Student: A tryptophan in a loop marks the site on our target, a DUF427 domain-containing protein.

The target sequence is: MKAIWNNQIVAESANTIIIENNHYFPPESINPTYFKDSDTTSTCHWKGTANYKTIVVDGVANEDAAWYYANPSALAKGIAGYYAFWKGVKIES

The starting minibinder, 93 residues long, is: NNLEEVIAELEEQIEQIEEILEELAELEKENPEKADEIREVREILKEELKQIREDIRELKEEGKEPTPEAIERKQAYKDQIEFIRIFRDEILQ

Folding the sequences together gives this model.
Amino acid sequence: MKAIWNNQIVAESANTIIIENNHYFPPESINPTYFKDSDTTSTCHWKGTANYKTIVVDGVANEDAAWYYANPSALAKGIAGYYAFWKGVKIES
Amino acid sequence: NNLEEVIAELEEQIEQIEEILEELAELEKENPEKADEIREVREILKEELKQIREDIRELKEEGKEPTPEAIERKQAYKDQIEFIRIFRDEILQ
């Protein structure tokens, strides 16, 4: 699976986990040069608190386009540190 | 997905969660080193049951075609049940 923003691969893995129709990419599968910290969080009642990152490729920013659970609930431990994408980030194989 | 099929699937999800709750109650007693994690998951499951029962009540009261949001919640419950089974099976190892 590949995650693409502004014609660049920002994450690539054969080992994504699908939850609620989202592909979760292993933490080692991202290209960290494209990711910026964000103060945005959200809370899922069963996965825990999500943190967000902004994706920037060639100066084109997509704010809060990635989320991850640094410290998920016991139920969601299997995706700790995995990245999922939204806001027009393309997911393709 | 007509109304009757969605309600039947949600009712089946309740039965699956109730069965797993009983199994986790026994596993909590048998695995004191994991009891805190098991208890956390059992509390998540109790909240899921409350939400699914409320969804069924709303569907029966309205009597309309399920909304896309209701179908998405049904799919979310299915994904959560799969994670709950994985969690149980890891304790049984």
């Amino acid at each position: 699976m590949k995650a693409i923003w502004n014609n660049q691969i920002v994450a690539e893995s054969a080992n994504t986990i699908i939850i609620e129709n989202n592909h979760y990419f292993p933490p080692e599968s991202i290209n960290p040069t494209y990711f910026k910290d964000s103060d945005t969080t959200s809370t899922c009642h069963w996965k825990g608190t999500a943190n967000y990152k902004t994706i920037v490729v060639d100066g084109v920013a997509n704010e809060d386009a990635a989320w991850y659970y640094a410290n998920p609930s016991a139920l969601a431990k299997g995706i700790a540190g995995y990245y999922a994408f939204w806001k027009g980030v393309k997911i393709e194989s | 997905n007509n109304l009757e099929e969605v309600i039947a699937e949600l009712e089946e999800q309740i039965e699956q969660i109730e069965e797993i709750l009983e199994e986790l109650a026994e596993l909590e007693k048998e695995n004191p080193e994991k009891a805190d994690e098991i208890r956390e998951v059992r509390e998540i499951l109790k909240e899921e049951l409350k939400q699914i029962r409320e969804d069924i009540r709303e569907l029966k009261e309205e009597g309309k075609e399920p909304t896309p949001e209701a179908i998405e919640r049904k799919q979310a419950y299915k994904d959560q049940i799969e994670f709950i089974r994985i969690f149980r099976d890891e304790i049984l190892q």

How should I read the comparisons?

Tutor: Every structure and outcome here is predicted by a model, and none has been tested experimentally. The binder's second and third helices face that tryptophan, W46, and nearby target residues, including E20, H45 and L75.

Student: In the third helix, binder A76 rests against target E20. What does A76R do?

Tutor: Computed binding stays about level, so alanine remains. Arginine could in principle pair with glutamate, but the mutant has no reliable placement to show it.

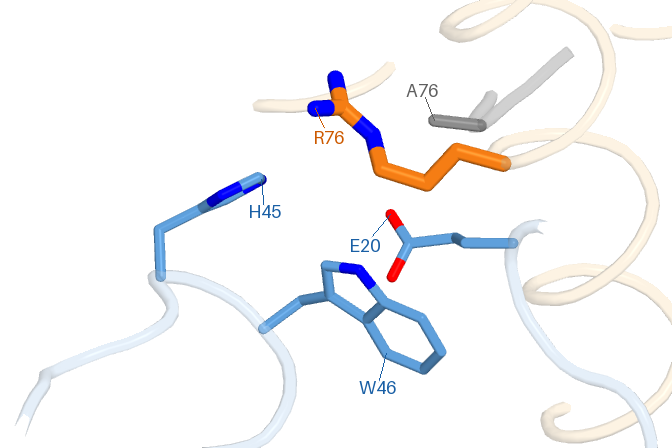
A76R near target E20, H45 and W46, with the old side chain gray, the new one orange and target residues blue. Here and below, any dashes link polar atoms that lie close in one sampled model; some don't hold up in repeat predictions, and the text doesn't count them.

Student: What about E37P+E48L+D79N? Binder E37 touches target A74 and forms a salt bridge with K77, while E48 and D79 hydrogen-bond to the target's H45 and E20 backbone, respectively.

Tutor: This mutant underperforms in silico, and its position is uncertain. Proline may disturb the helix and leucine cannot keep the side-chain hydrogen bond, but their effects aren't isolated.

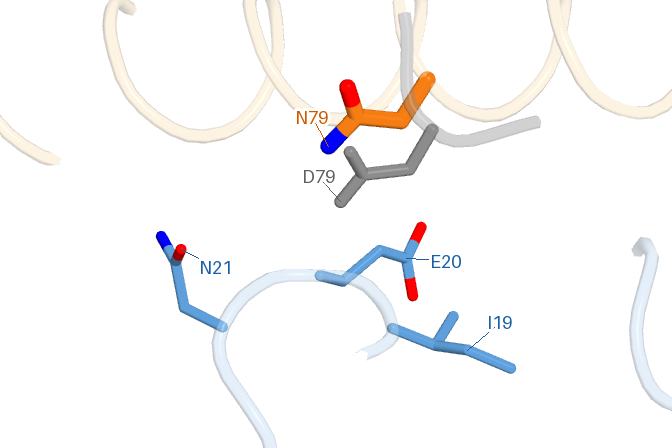
D79N with target I19, E20 and N21.

Student: Binder I44, in the second helix, lies against target W46 and L75. How does I44L fare?

Tutor: It is expected to hurt. No dependable contacts emerge, but since both side chains are hydrophobic and equal in size, shape may matter.

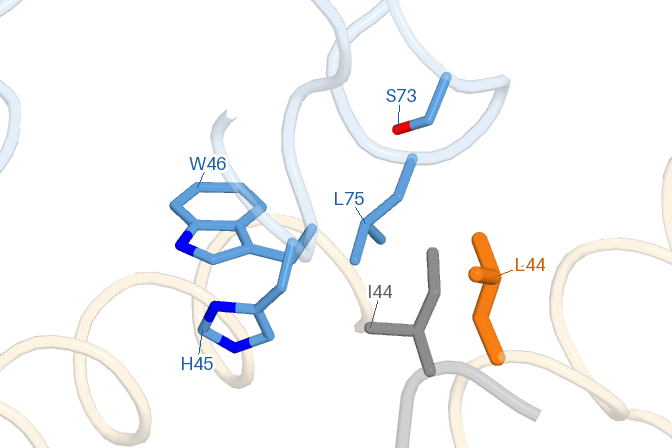
I44L among target H45, W46, S73 and L75.

Student: And A76S, at the alanine touching target E20?

Tutor: Computed binding goes up sharply, making this the best design so far. Serine keeps that contact and adds a hydrogen bond to E20. Binder D79 now also touches target I19, and binder F83 reaches target A76 and I79. A small hydroxyl probably suits a spot where long arginine offers nothing.

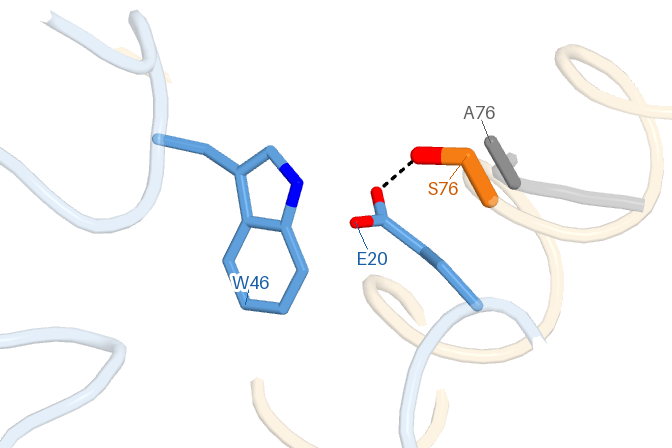
A76S beside target E20 and W46.

Student: Keeping that serine, what does E48S do? The glutamate packs against target H45 and hydrogen-bonds to it.

Tutor: It is expected to help, and is carried forward. Serine retains the hydrogen bond, while binder E47 gains contact with the histidine and binder Q80 hydrogen-bonds to it. The shorter side chain may let these neighbors approach.

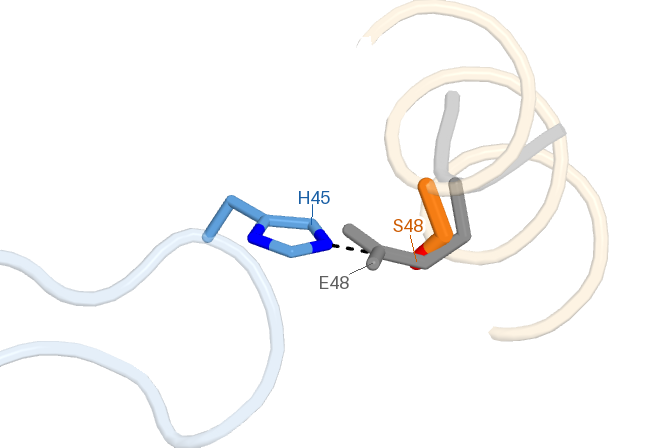
E48S next to target H45.

Student: Suppose S48F replaces that serine and its hydrogen bond to target H45?

Tutor: Computed binding goes down steeply. The ring touches target H45, W46 and L75, but the hydrogen bond disappears, as do the histidine's contacts with binder E47 and Q80. Small and polar seems the better fit, so serine stays.

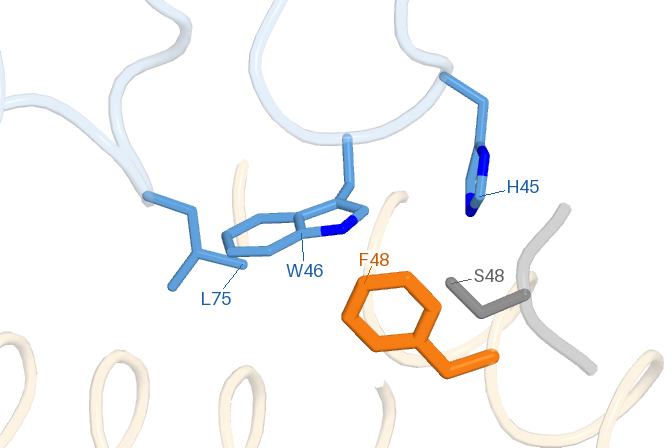
S48F with target H45, W46 and L75.

Student: How about E72F+E82R+I84A in the third helix? Neither glutamate has a steady target contact, and I84 leans on target L75.

Tutor: The combination outperforms in silico and becomes the best design so far. F72 lies against target E20, R82 hydrogen-bonds to the backbone of target I18, and A84 only grazes L75. Binder S76 gains a hydrogen bond to target W46 and binder D79 packs against that ring, though Q80 loses its bond to target H45. A wider interface may explain the gain, but no single mutation can take credit.

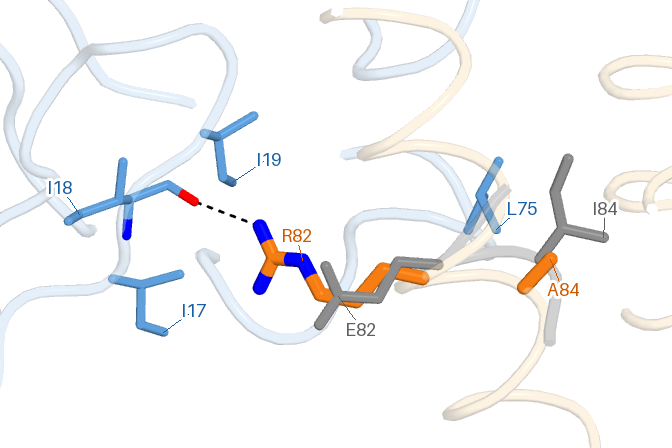
E82R+I84A near target I17, I18, I19 and L75.

Student: Binder R57 has no steady partner on the target. What happens with R57K?

Tutor: Essentially nothing changes in silico. Lysine keeps the charge and likewise sits away from the interface.

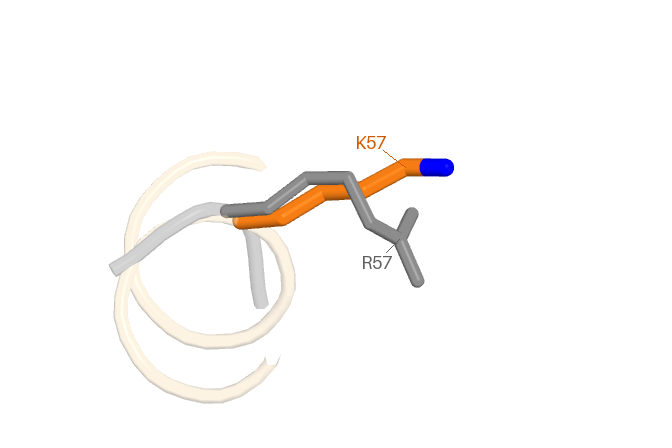
R57K, with no target residue close enough to draw.

Student: Consider Q51R+D79F+Q80G. Q51 skims target H45, D79 touches target I19 and W46 while bonding to the E20 backbone, and Q80 rests on W46.

Tutor: Together they are expected to hurt badly. R51 meets target H45 and F79 contacts I19, E20 and W46, but G80 hardly reaches W46 or L75. The backbone bonds from binder positions 79 and 82 vanish, and binder F83 loses target L75 and A76. Those losses, and glycine's tendency to loosen helices, may all contribute.

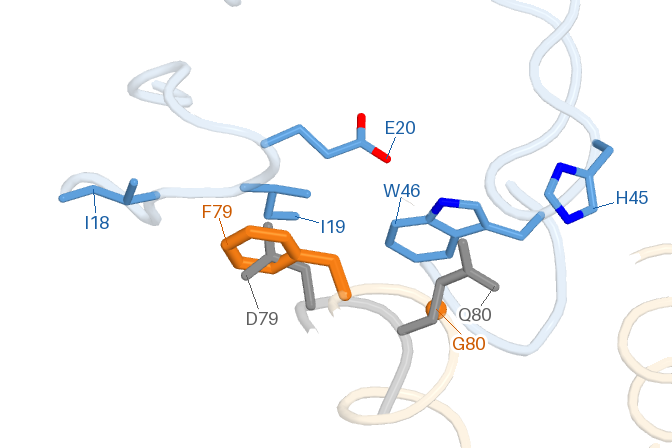
D79F+Q80G with target I18, I19, E20, H45 and W46.

Student: What if only that glutamine on target W46 changes, as Q80M?

Tutor: Computed binding goes down. Methionine still touches W46, but binder D79 no longer does. Glutamine's polar tip may help organize this patch.

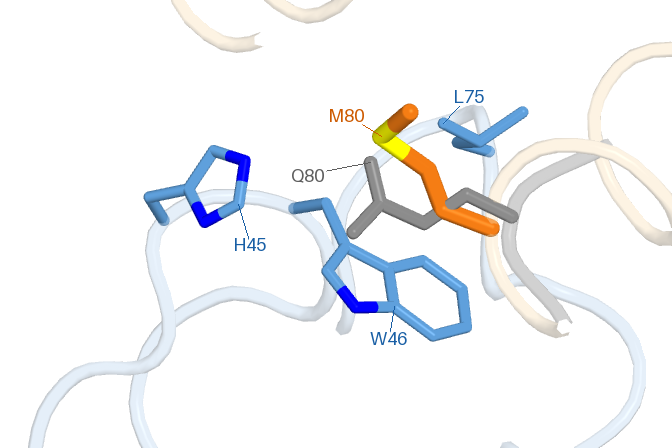
Q80M beside target H45, W46 and L75.

Student: And E40I+S76K+D79Y? E40 touches target A74 and bonds to its backbone, S76 bonds to target E20 and W46, and D79 holds the E20 backbone.

Tutor: This mutant underperforms heavily in silico and cannot be placed with confidence. Replacing three hydrogen-bonding residues, two with bulkier ones, plausibly spoils the fit, though their shares are unknown.

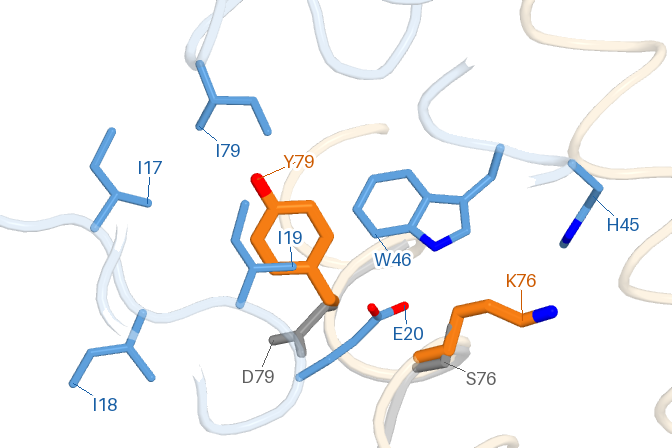
S76K+D79Y laid onto the earlier design's pose, with target residues including I19, E20 and W46.

Student: What does I44K do to the isoleucine lying on target W46 and L75?

Tutor: It is expected to hurt. Lysine hydrogen-bonds to the backbone of target H45, and binder Q80, F83 and F87 gain contacts with target L75, I17 and K77, respectively. Apparently these cannot replace isoleucine's particular hydrophobic fit.

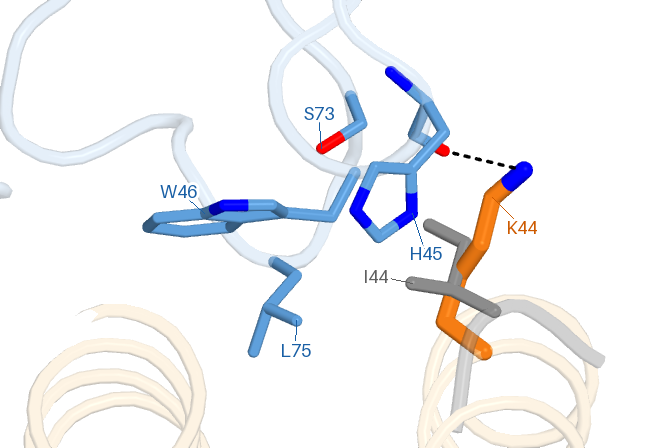
I44K among target H45, W46, S73 and L75.

Student: I44H+Q80Y+R82I changes that same isoleucine, the glutamine on target W46 and the arginine bonded to target I18. What follows?

Tutor: Computed binding goes far down, with no trustworthy arrangement to inspect. That agrees with the single mutations at 44 and 80, and isoleucine cannot make arginine's hydrogen bond, but the cause remains unresolved.

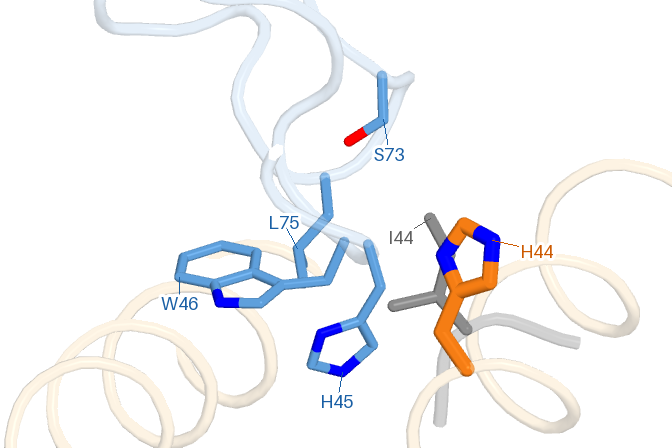
I44H near target H45, W46, S73 and L75.

Student: How does E40D fare, shortening the glutamate bonded to the backbone of target A74?

Tutor: It ties, roughly, in silico and isn't kept. Aspartate has no lasting target contact, suggesting that this bond contributes little.

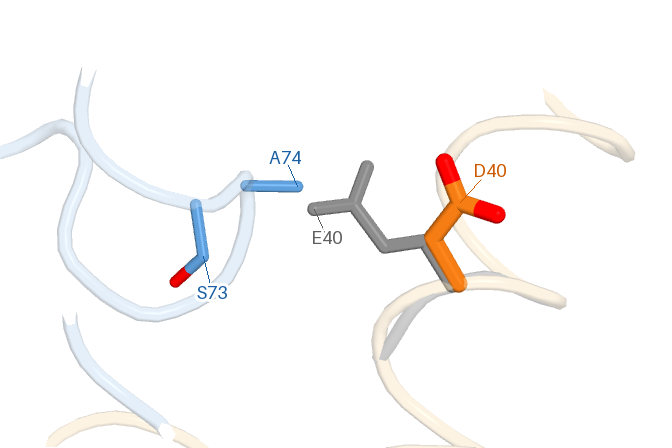
E40D beside target S73 and A74.

Student: And Q51E, where the glutamine just brushes target H45?

Tutor: It is expected to make little difference. Glutamate also only brushes the histidine, perhaps too lightly for its charge to count.

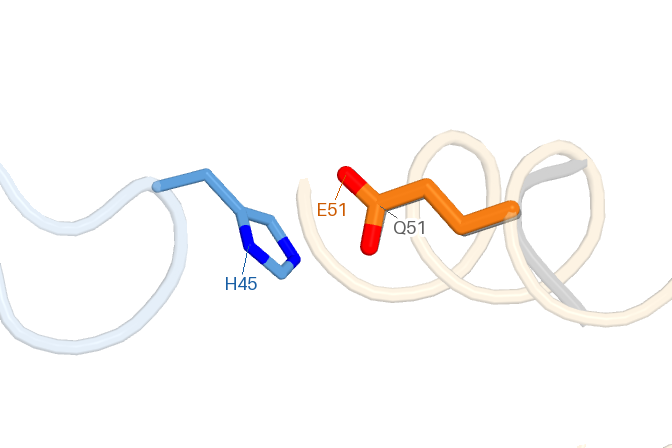
Q51E with target H45.

Student: What about E37W, at the glutamate touching target A74 and paired with K77?

Tutor: Computed binding holds about steady. Tryptophan scarcely reaches A74 and the salt bridge is gone, so that pairing looks dispensable. Glutamate stays.

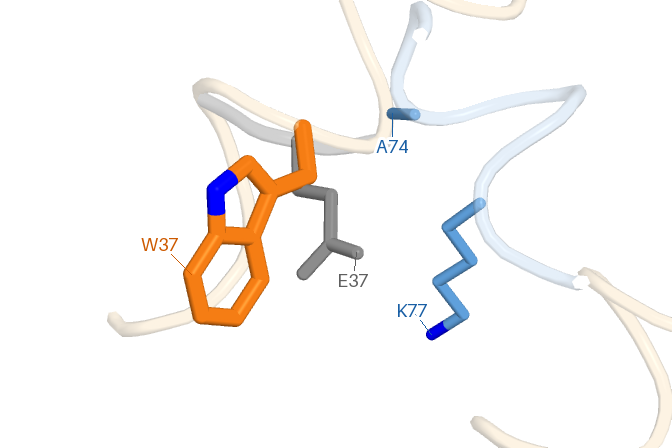
E37W near target A74 and K77.

Student: In E33D+Q51L+T67S, Q51 grazes target H45, while binder E33 and the loop residue T67 lack steady target contacts. What is the result?

Tutor: It performs much like the best design so far in silico. Leucine settles against H45 and binder Q80 regains its hydrogen bond there, but the contacts don't explain why no gain follows.

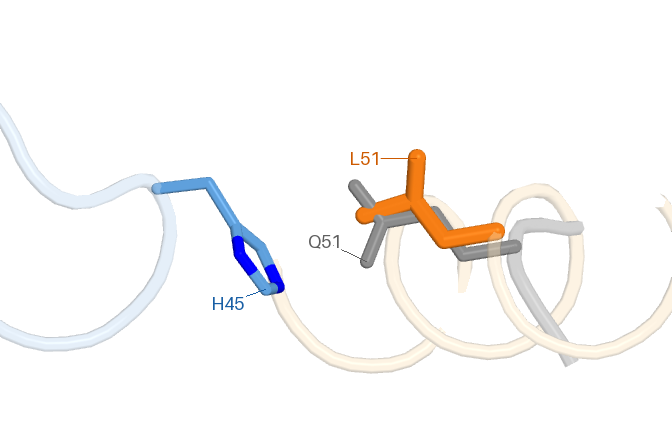
Q51L next to target H45.

Student: And Q51Y, at that same glutamine grazing target H45?

Tutor: Computed binding is about unchanged. Tyrosine packs against the histidine, but this position seems indifferent to added contact.

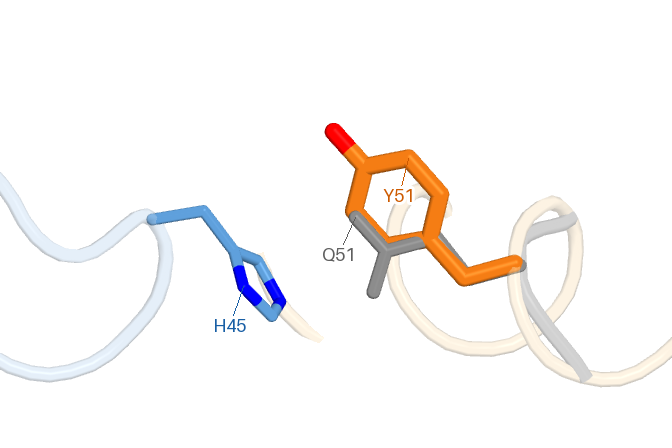
Q51Y beside target H45.

Student: Which design is best overall?

Tutor: The one carrying E48S+E72F+A76S+E82R+I84A, which far outperforms the start in silico and has a confidently predicted interface.

Its sequence is: NNLEEVIAELEEQIEQIEEILEELAELEKENPEKADEIREVREILKESLKQIREDIRELKEEGKEPTPEAIFRKQSYKDQIRFARIFRDEILQ

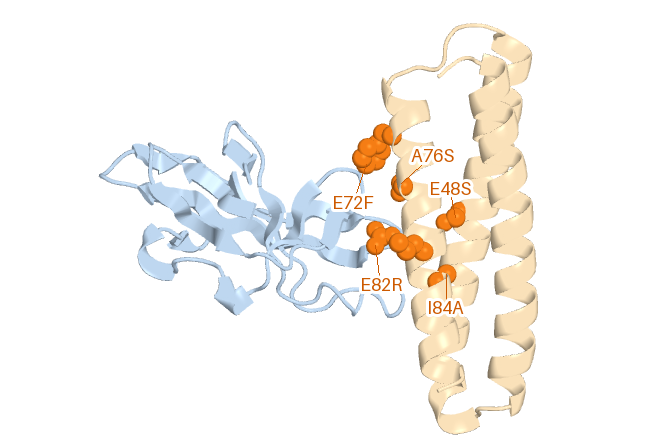
The whole final complex, with the target pale blue, the binder pale orange and side chains that differ from the start as orange spheres.

Student: So what does this target want from a binder?

Tutor: The predictions favor a hydrophobic center, with binder I44 and F83 covering target W46 and L75. Isoleucine beats both leucine and lysine at 44, while the case for F83 rests on contacts alone. Beside that center they favor small hydrogen-bonding side chains, S76 for target E20 and W46 and S48 for target H45, along with glutamine over methionine at 80. Binder D79 and R82 bond to the target's backbone and F72 covers target E20, though these positions change only in combinations.

Binder positions 37, 40, 51 and 57 tolerate the single mutations tried. The predictions argue against a bulky ring at 48, a changed shape or added charge at 44, and combinations that trade the hydrogen bonds at 76, 79 and 82 for bulk or hydrophobic contact.